User: The target is the SiaC family regulatory phosphoprotein domain-containing protein from Cytophagales.
Target sequence: MKSLLIEQSNDTPLISFDIEQNKFEIKGESYSDDANYFYEPVLEWLRRFLKNNQEPLTFNFYLVYFNTSSSSVFFQILEMLDKYNNEIPVEVNWYARPMDMDIYEEGEEFQNDFKSLPLNVKYKQSA
Starting nanobody, numbered sequentially: QVQLQESGGGLVQPGGSLRLSCAASGTKIRLNIMGWYRQAPGKERELVASIFVDGDAVYAESVEGRFTISRDNVKNTLYLQMNSLKPEDTAMYYCRDHFGKSWGQGTQVTVSS

Computed backbone of the complex, before any changes:
């Protein structure tokens, strides 16, 4: 199974799931009105990866902005990670830019939704 | 401009096979993430299969083991081989260019006895 890299576009973020470095990131802006179609292959990739993986993993969100459709996708990702964490340790880090209370609060809402998942909500030290 | 033209749909009995083709112009499928989606009446369009730039593929759970996505980089054509077709596979099938957010016009697949 190969690592997944999708470069950032105008309205879709960087997707970088690096198996070899154990570095899983979604970074940037996610506001496509096409979000469901953009993310479907990403979700299927992650589903296949988690089914076959036996190693602990670290998953990081570095979001600047996202819409409701993307939020629904992020919820699905967190559901998969929460289920995986029942058997194998997962750490999730949710980074907000300095002073970005909206992104920080969105992370806290996810944290409340997934109380068993180690989901750390943080302000990023520098952009 | 990206243009995607699907073909190969039709009427087939349960258990039968079809091969869909998507001829692409204005994009190189070898350098793109390409996919097949389908839409049944009254339902949303859903992913069937996608092929990444490196040739790795993912499949919807409902079609895994029965369908195979592939591409011919010389003809710039995407394929979907559909085996063991079921009535539930009846839908309009669409080719998608992931980066260009482009769709073809669709090709109808009908599976009925």
């Amino acid at each position: 199974m190969k690592s997944l890299l999708i470069e950032q576009s105008n309205d879709t973020p960087l997707i970088s799931f690096d198996i070899e470095q154990n570095k899983f990131e979604i970074k940037g802006e996610s506001y496509s009105d096409d979000a469901n179609y953009f993310y479907e292959p990403v979700l299927e990739w992650l589903r296949r990866f988690l089914k076959n993986n036996q190693e602990p993993l670290t998953f990081n969100f570095y979001l600047v902005y996202f819409n409701t459709s993307s939020s629904s996708v992020f919820f699905q990702i967190l559901e998969m990670l929460d289920k995986y964490n029942n058997e194998i340790p997962v750490e999730v880090n949710w980074y907000a830019r300095p002073m970005d209370m909206d992104i920080y609060e969105e992370g806290e809402e996810f944290q409340n939704d997934f109380k068993s998942l180690p989901l750390n909500v943080k302000y990023k030290q520098s952009a | 401009q990206v243009q995607l033209q699907e073909s190969g749909g039709g009427l087939v009995q349960p258990g039968g096979s079809l091969r869909l083709s998507c001829a692409a112009s204005g994009t190189k499928i070898r350098l793109n993430i390409m996919g097949w989606y389908r839409q049944a009446p009254g339902k949303e369009r859903e992913l069937v299969a996608s092929i990444f730039v490196d040739g790795d593929a993912v499949y919807a759970e409902s079609v895994e083991g029965r369908f195979t996505i592939s591409r011919d980089n010389v003809k710039n054509t995407l394929y979907l081989q559909m085996n063991s077709l079921k009535p539930e596979d009846t839908a309009m099938y669409y080719c998608r260019d992931h980066f260009g957010k482009s769709w073809g016009q669709g090709t109808q697949v009908t599976v009925s006895s």
Structures and effects here all come from computation, the effects from scores of the modelled interface; nothing was measured. The first parent is the starting design. Its V58, in CDR2, packs against the target's P41, E44 and W45, and its H98, in CDR3, against the target's F38 and P41. What happens to predicted binding if we go with V58M + H98L?

Model: It gets much weaker, by prediction, so the parent stays. The model gives no trustworthy placement for M58 or L98, so their new contacts can't be read. Perhaps a longer side chain at 58 or a purely greasy one at 98 suits the site poorly, but the pair can't say which matters.

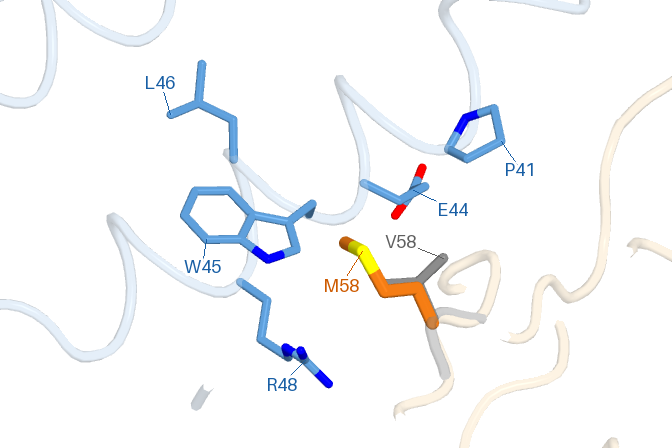
V58M, with the variant laid onto the earlier design's pose, near the target's P41, E44, W45, L46 and R48; the old side chain is gray, the new one orange and the target's residues blue. These views use one predicted model apiece and draw its polar contacts as dashes; only those that persist from model to model count as bonds in the text.

User: Next, F99 in CDR3, which packs against the target's I6. Is it true, as my colleague thinks, that the F99Q variant is predicted to bind more poorly than the parent?

Model: No, it is predicted to bind more strongly, and Q99 carries forward into the new parent. Oddly, Q99 makes no lasting contact with the target, while the packing on I6 is gone. The contacts don't explain the gain.

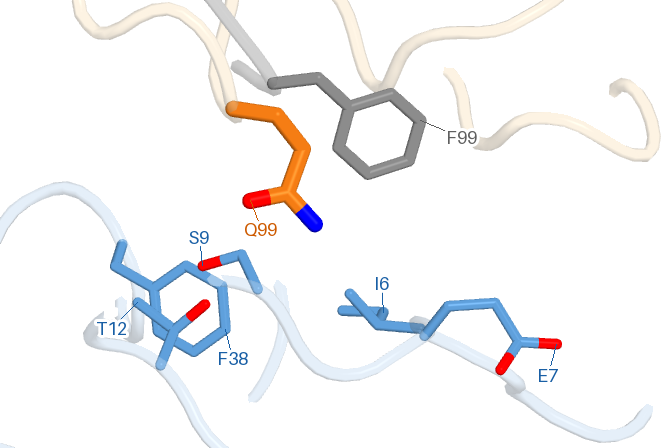
F99Q, with the target's I6, E7, S9, T12 and F38.

User: Now two CDR2 positions. The backbone of D54 hydrogen-bonds to the target's K2, and the backbone of A57 to the target's R48. How does D54N + A57I alter the way the binder recognises the target?

Model: Predicted recognition worsens, and the parent is kept. N54 now uses its side chain to hydrogen-bond to the backbone of the target's S3, but I57 has little more than a glancing contact with R48. The bulkier I57 may be the drawback, though this trial can't separate the two edits.

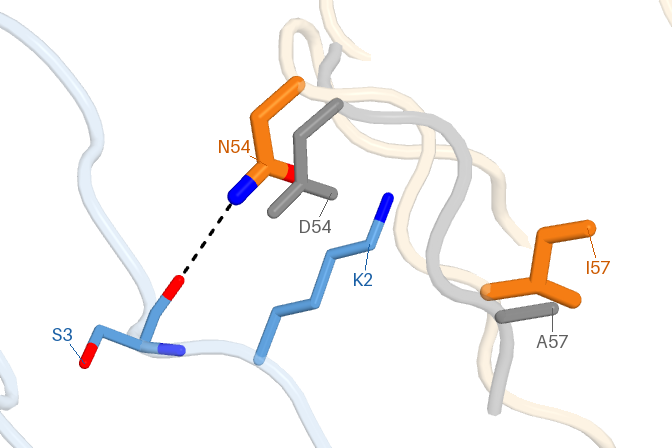
D54N + A57I, with the target's K2 and S3.

User: With D54 still in place, consider H98 again. In this parent its side chain also hydrogen-bonds to the backbone of the target's Y37 and F38, besides packing on F38 and P41. May I ask whether D54E + H98F is predicted to bind less or more avidly than the parent?

Model: Far less avidly, according to the model, so neither edit is kept. Neither new side chain has a position worth trusting. One likely factor is that F98 cannot form the side-chain hydrogen bonds H98 makes, but the longer acid at 54 could also contribute.

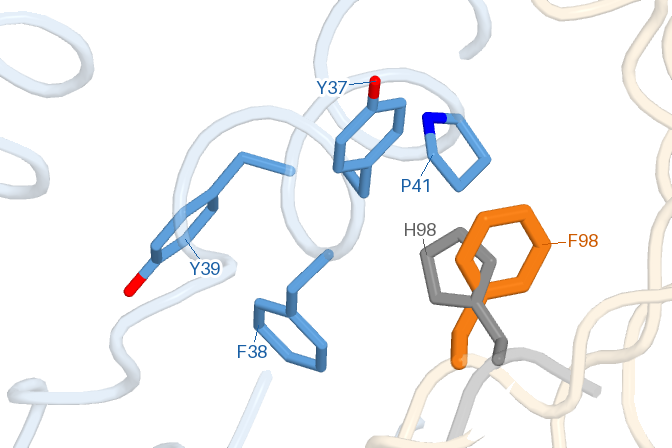
H98F, from the D54E + H98F trial, with the target's Y37, F38, Y39 and P41.

User: F52, in CDR2, packs against the target's L4, P41 and W45, while nearby Y59 only grazes E44. Is it correct to say that F52G + Y59S outperforms the parent in predicted binding?

Model: Incorrect; it is predicted to underperform badly, and the parent stands. The modelled complex is too uncertain to assign contacts to G52 or S59. Glycine has no side chain to fill the place of F52, which probably hurts, although the loss of Y59 is mixed in.

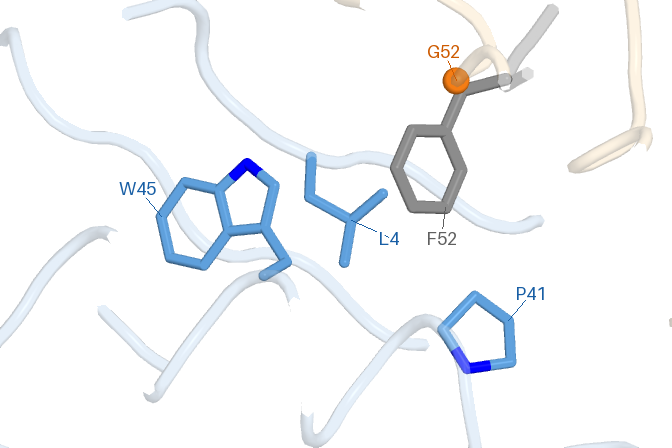
F52G, from the F52G + Y59S trial, with the target's L4, P41 and W45.

User: What happens to predicted binding if we keep position 52 greasy and go with F52I + D54N? F52 has the same three packing partners, and D54 its backbone hydrogen bond to the target's K2.

Model: Binding is predicted to become much weaker, and the parent is unchanged. I52 and N54 have no dependable placement. I52 is nonpolar but lacks an aromatic ring, which may be what L4, P41 and W45 miss; D54N remains a possible contributor.

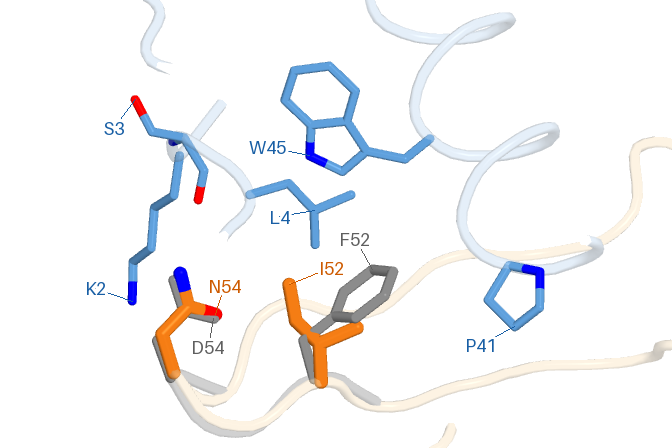
F52I + D54N, with the variant laid onto the earlier design's pose, near the target's K2, S3, L4, P41 and W45.

User: S50, also in CDR2, packs on the target's P41, beside F52's contacts with L4, P41 and W45. Is it true, as my colleague thinks, that S50N + F52L is predicted to bind more poorly than the parent?

Model: Yes, your colleague's view matches the prediction, and the drop is large. The parent remains. No reliable contacts can be given for N50 or L52. Leucine, like isoleucine, is greasy without being aromatic, so F52's ring may matter, but the larger polar residue at 50 clouds the reading.

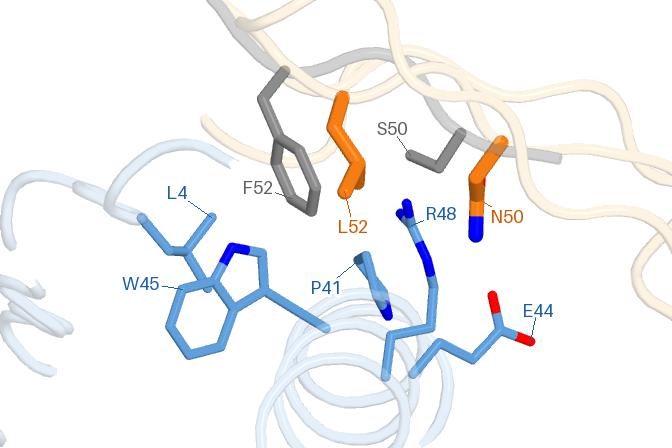
F52L + S50N, with the target's L4, P41, E44, W45 and R48.

User: Then let's isolate position 52, where F52 packs on the target's L4, P41 and W45. How does F52N alone alter the way the binder recognises the target?

Model: Predicted recognition worsens severely, so F52 stays in the parent. This time no second edit shares the blame. N52 can't be placed with confidence, but a small polar side chain is probably a poor replacement for a large aromatic one beside L4, P41 and W45.

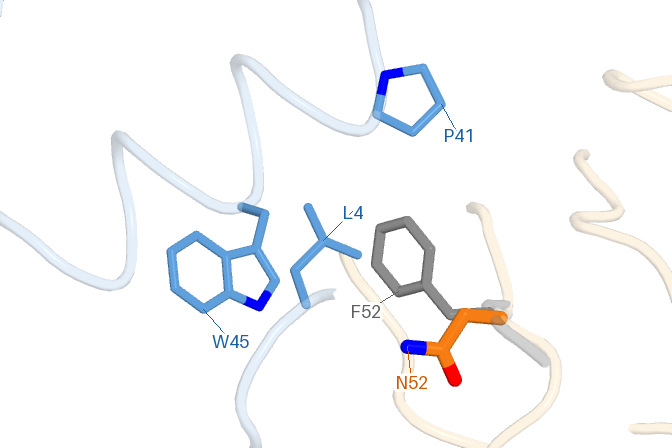
F52N, with the variant laid onto the earlier design's pose, near the target's L4, P41 and W45.

User: I33, in CDR1, packs on the target's I6, and D54's backbone hydrogen-bonds to K2. May I ask whether I33V + D54N is predicted to bind less or more avidly than the parent?

Model: More avidly, by prediction, and both edits carry forward, joining Q99. V33 still packs on I6. N54 keeps the backbone hydrogen bond to K2, and its side chain adds one to the backbone of the target's S3. That extra bond may help, but the trial doesn't divide the credit.

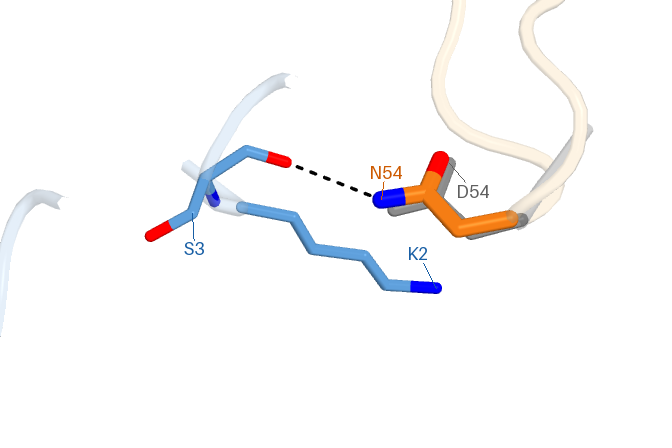
D54N, from the I33V + D54N trial, with the target's K2 and S3.

User: In CDR3, R96 forms a salt bridge with the target's D34 and packs on its Y37, while K101 forms a salt bridge with D11. Is it correct to say that R96K + K101D outperforms the parent in predicted binding?

Model: Incorrect; it is predicted to underperform, and the parent is retained. K96 keeps the D34 salt bridge but loses the packing on Y37. D101 loses the bridge to D11 and puts a negative charge near D34, a likely source of repulsion. Q99 gains contacts with the target's I6, E7 and F38, while L47 and E61 lose theirs with P41 and R47.

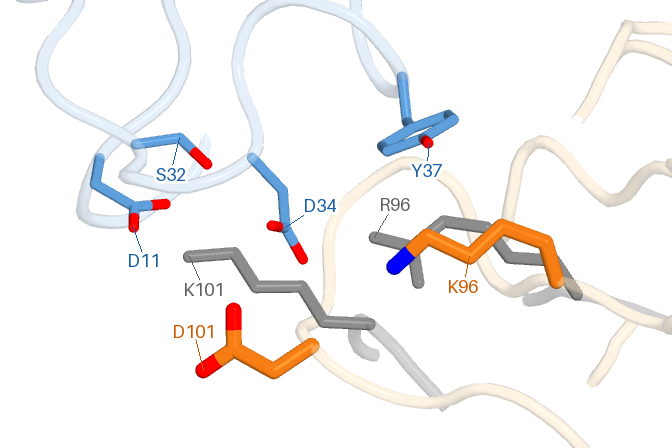
R96K + K101D, with the target's D11, S32, D34 and Y37.

User: D56, in CDR2, packs on the target's K2 and forms a salt bridge with its R48. What happens to predicted binding if we go with D56S?

Model: It becomes much weaker, by prediction, so D56 stays. S56 still packs on K2 but, being uncharged, cannot form the salt bridge, which is the likeliest reason. The binder's E64 picks up a salt bridge with R48, yet A57's backbone bond to R48 and E61's contacts with R47 disappear.

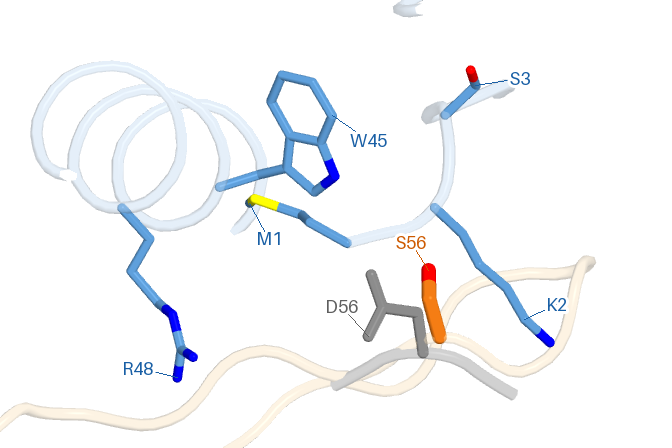
D56S, with the target's M1, K2, S3, W45 and R48.

User: Let me return to V58, packed on the target's P41, E44 and W45, and H98, which packs on F38 and P41 and hydrogen-bonds through its side chain to the backbone of Y37. Is it true, as my colleague thinks, that V58M + H98W is predicted to bind more poorly than the parent?

Model: Yes, and by a wide margin in the prediction; the parent holds. The model is unsure where M58 and W98 go. W98 is large and mostly greasy, which may suit this spot poorly, but V58M is again present and could share the fault.

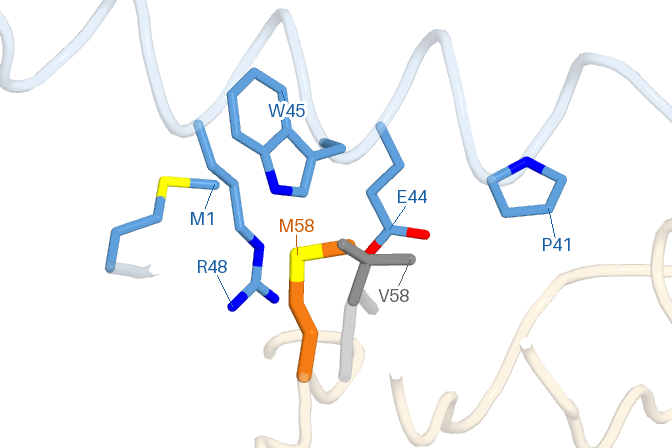
V58M, from the V58M + H98W trial, with the target's M1, P41, E44, W45 and R48.

User: A57's contribution is a hydrogen bond from its backbone to the target's R48. How does A57P alter the way the binder recognises the target?

Model: Predicted recognition is essentially unchanged, and the parent keeps A57. P57 retains the backbone hydrogen bond to R48, which fits the flat result.

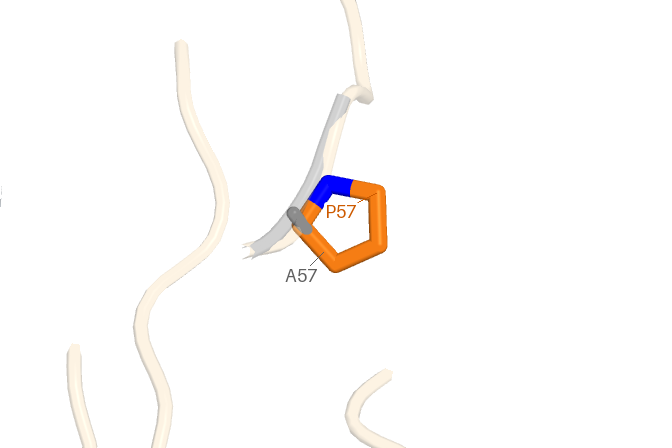
A57P, where no target residue is close enough to be drawn.

User: F52 now packs on the target's I6 as well as L4, P41 and W45, and R96 has its salt bridge with D34 and packing on Y37. May I ask whether F52Y + R96K is predicted to bind less or more avidly than the parent?

Model: Much less avidly, the model suggests, so both original residues stay. There is no firm position for Y52 or K96. Tyrosine keeps the ring but adds a polar hydroxyl, which may be unwelcome among mostly greasy neighbors; R96K could also add to the loss.

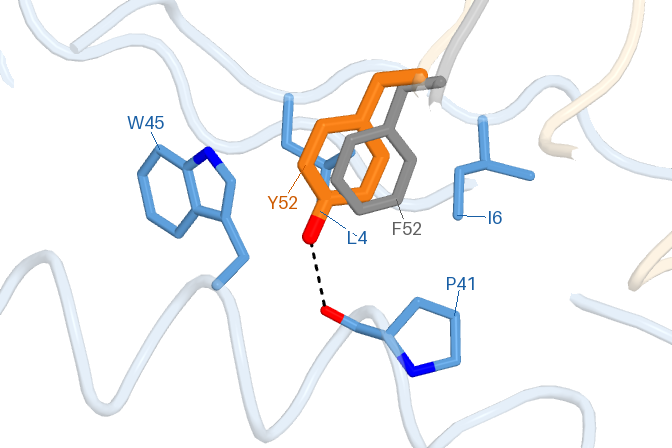
F52Y, from the F52Y + R96K trial, with the target's L4, I6, P41 and W45.

User: Is it correct to say that S50L + F52T outperforms the parent in predicted binding? S50 packs on the target's P41, and F52 on L4, I6, P41 and W45.

Model: Incorrect; it is predicted to fall far short, and the parent remains. Where L50 and T52 settle is unclear. Threonine is much smaller than phenylalanine and partly polar, so lost packing is a reasonable suspicion, with the bulkier L50 as another possible cause.

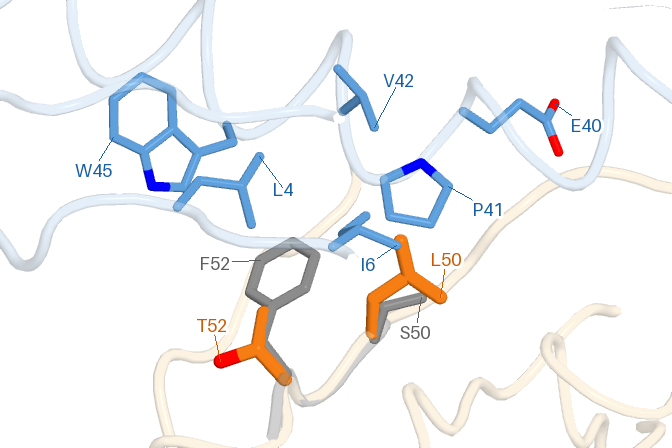
F52T + S50L, with the variant laid onto the earlier design's pose, near the target's L4, I6, E40, P41, V42 and W45.

User: K28, in CDR1, has no lasting contact with the target. What happens to predicted binding if we go with K28I?

Model: Nothing much; it is predicted to stay roughly the same, and K28 is kept. I28 makes no lasting contact either, so a small effect is unsurprising. Elsewhere, the binder's K101 gains a hydrogen bond to the target's S32, without a clear benefit.

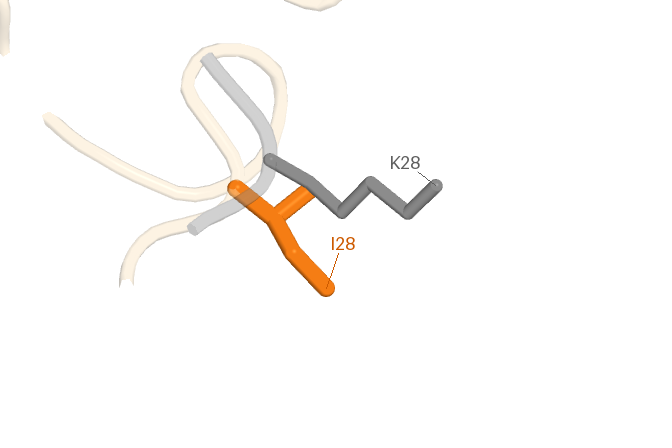
K28I, where no target residue is close enough to be drawn.

User: Is it true, as my colleague thinks, that F52K + H98V is predicted to bind more poorly than the parent? F52 packs on the target's L4, I6, P41 and W45; H98 packs on F38 and P41 and hydrogen-bonds to Y37's backbone.

Model: Yes, the prediction agrees, and the loss is large. The parent stands. Neither K52 nor V98 can be located reliably. K52 brings a charge to a largely greasy patch, and V98 cannot hydrogen-bond through its side chain; either could hurt.

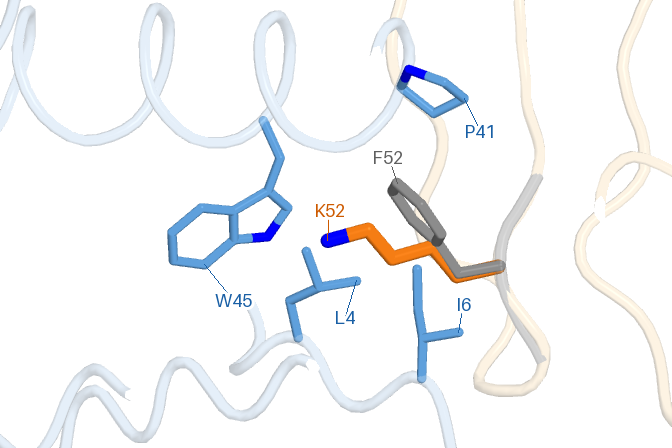
F52K, from the F52K + H98V trial, with the variant laid onto the earlier design's pose, near the target's L4, I6, P41 and W45.

User: With the same contacts at H98, and A57's backbone still bonded to the target's R48, how does A57P + H98N alter the way the binder recognises the target?

Model: Predicted recognition improves, and both edits join the parent. N98's side chain hydrogen-bonds to the backbone of the target's F38, while P57 now has only a slight contact with R48. Because A57P alone is about neutral, H98N probably brings most of the gain, perhaps through its small, polar side chain, unless the two edits help each other.

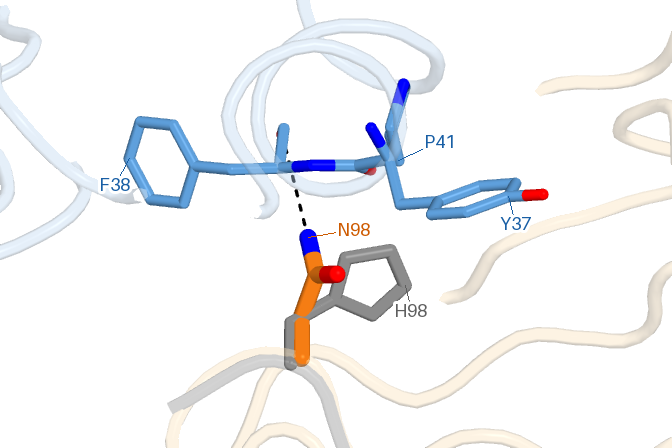
H98N, from the A57P + H98N trial, with the target's Y37, F38 and P41.

User: Which design is the best overall, and what does it carry?

Model: It is this latest parent, with I33V + D54N + A57P + H98N + F99Q. It is predicted to bind far better than the starting design.
Final sequence: QVQLQESGGGLVQPGGSLRLSCAASGTKIRLNVMGWYRQAPGKERELVASIFVNGDPVYAESVEGRFTISRDNVKNTLYLQMNSLKPEDTAMYYCRDNQGKSWGQGTQVTVSS

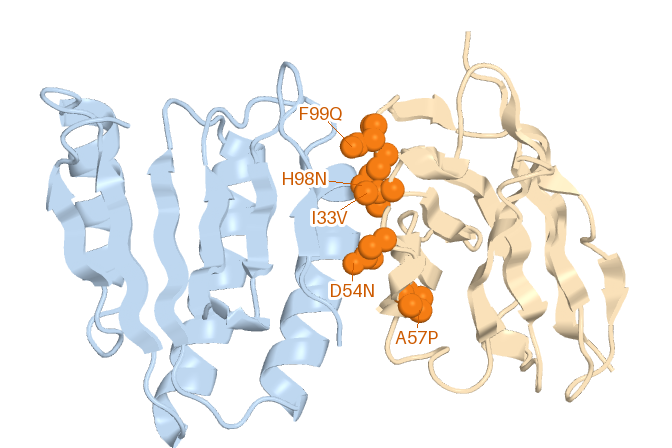
The whole final complex, with the target pale blue, the binder pale orange and the side chains that differ from the start shown as orange spheres.

User: So what does this target want from a binder?

Model: The predictions favor a large, nonpolar aromatic at 52, against the target's L4, P41 and W45. All seven replacements there fare far worse, though only F52N is tested alone. Keep small S50 and V58 beside it; their replacements appear only in poor pairs, so their own effects are unresolved.

At 98, a small polar side chain that hydrogen-bonds to the backbone of F38 looks best. Leucine, phenylalanine, tryptophan and valine all come with large predicted losses, always alongside another edit. At 54, asparagine can reach S3's backbone, but its effect depends on its company or is masked by it. V33 keeps the packing on I6.

Charge matters too. Keep an acid at 56: D56S alone is very costly, even though the final model shows D56 packing on K2 rather than bridging to R48. Keep positive charge at 96 and 101, facing D34 and D11, and avoid an acid at 101. E61 pairs with R47. The binder's own Y37, R45 and W103 pack on the target's Y37 and are never varied, so they are best left alone.

Positions 28 and 57 offer little: K28I and A57P are each about neutral alone. Q99 is favored over F99, for reasons the contacts leave open.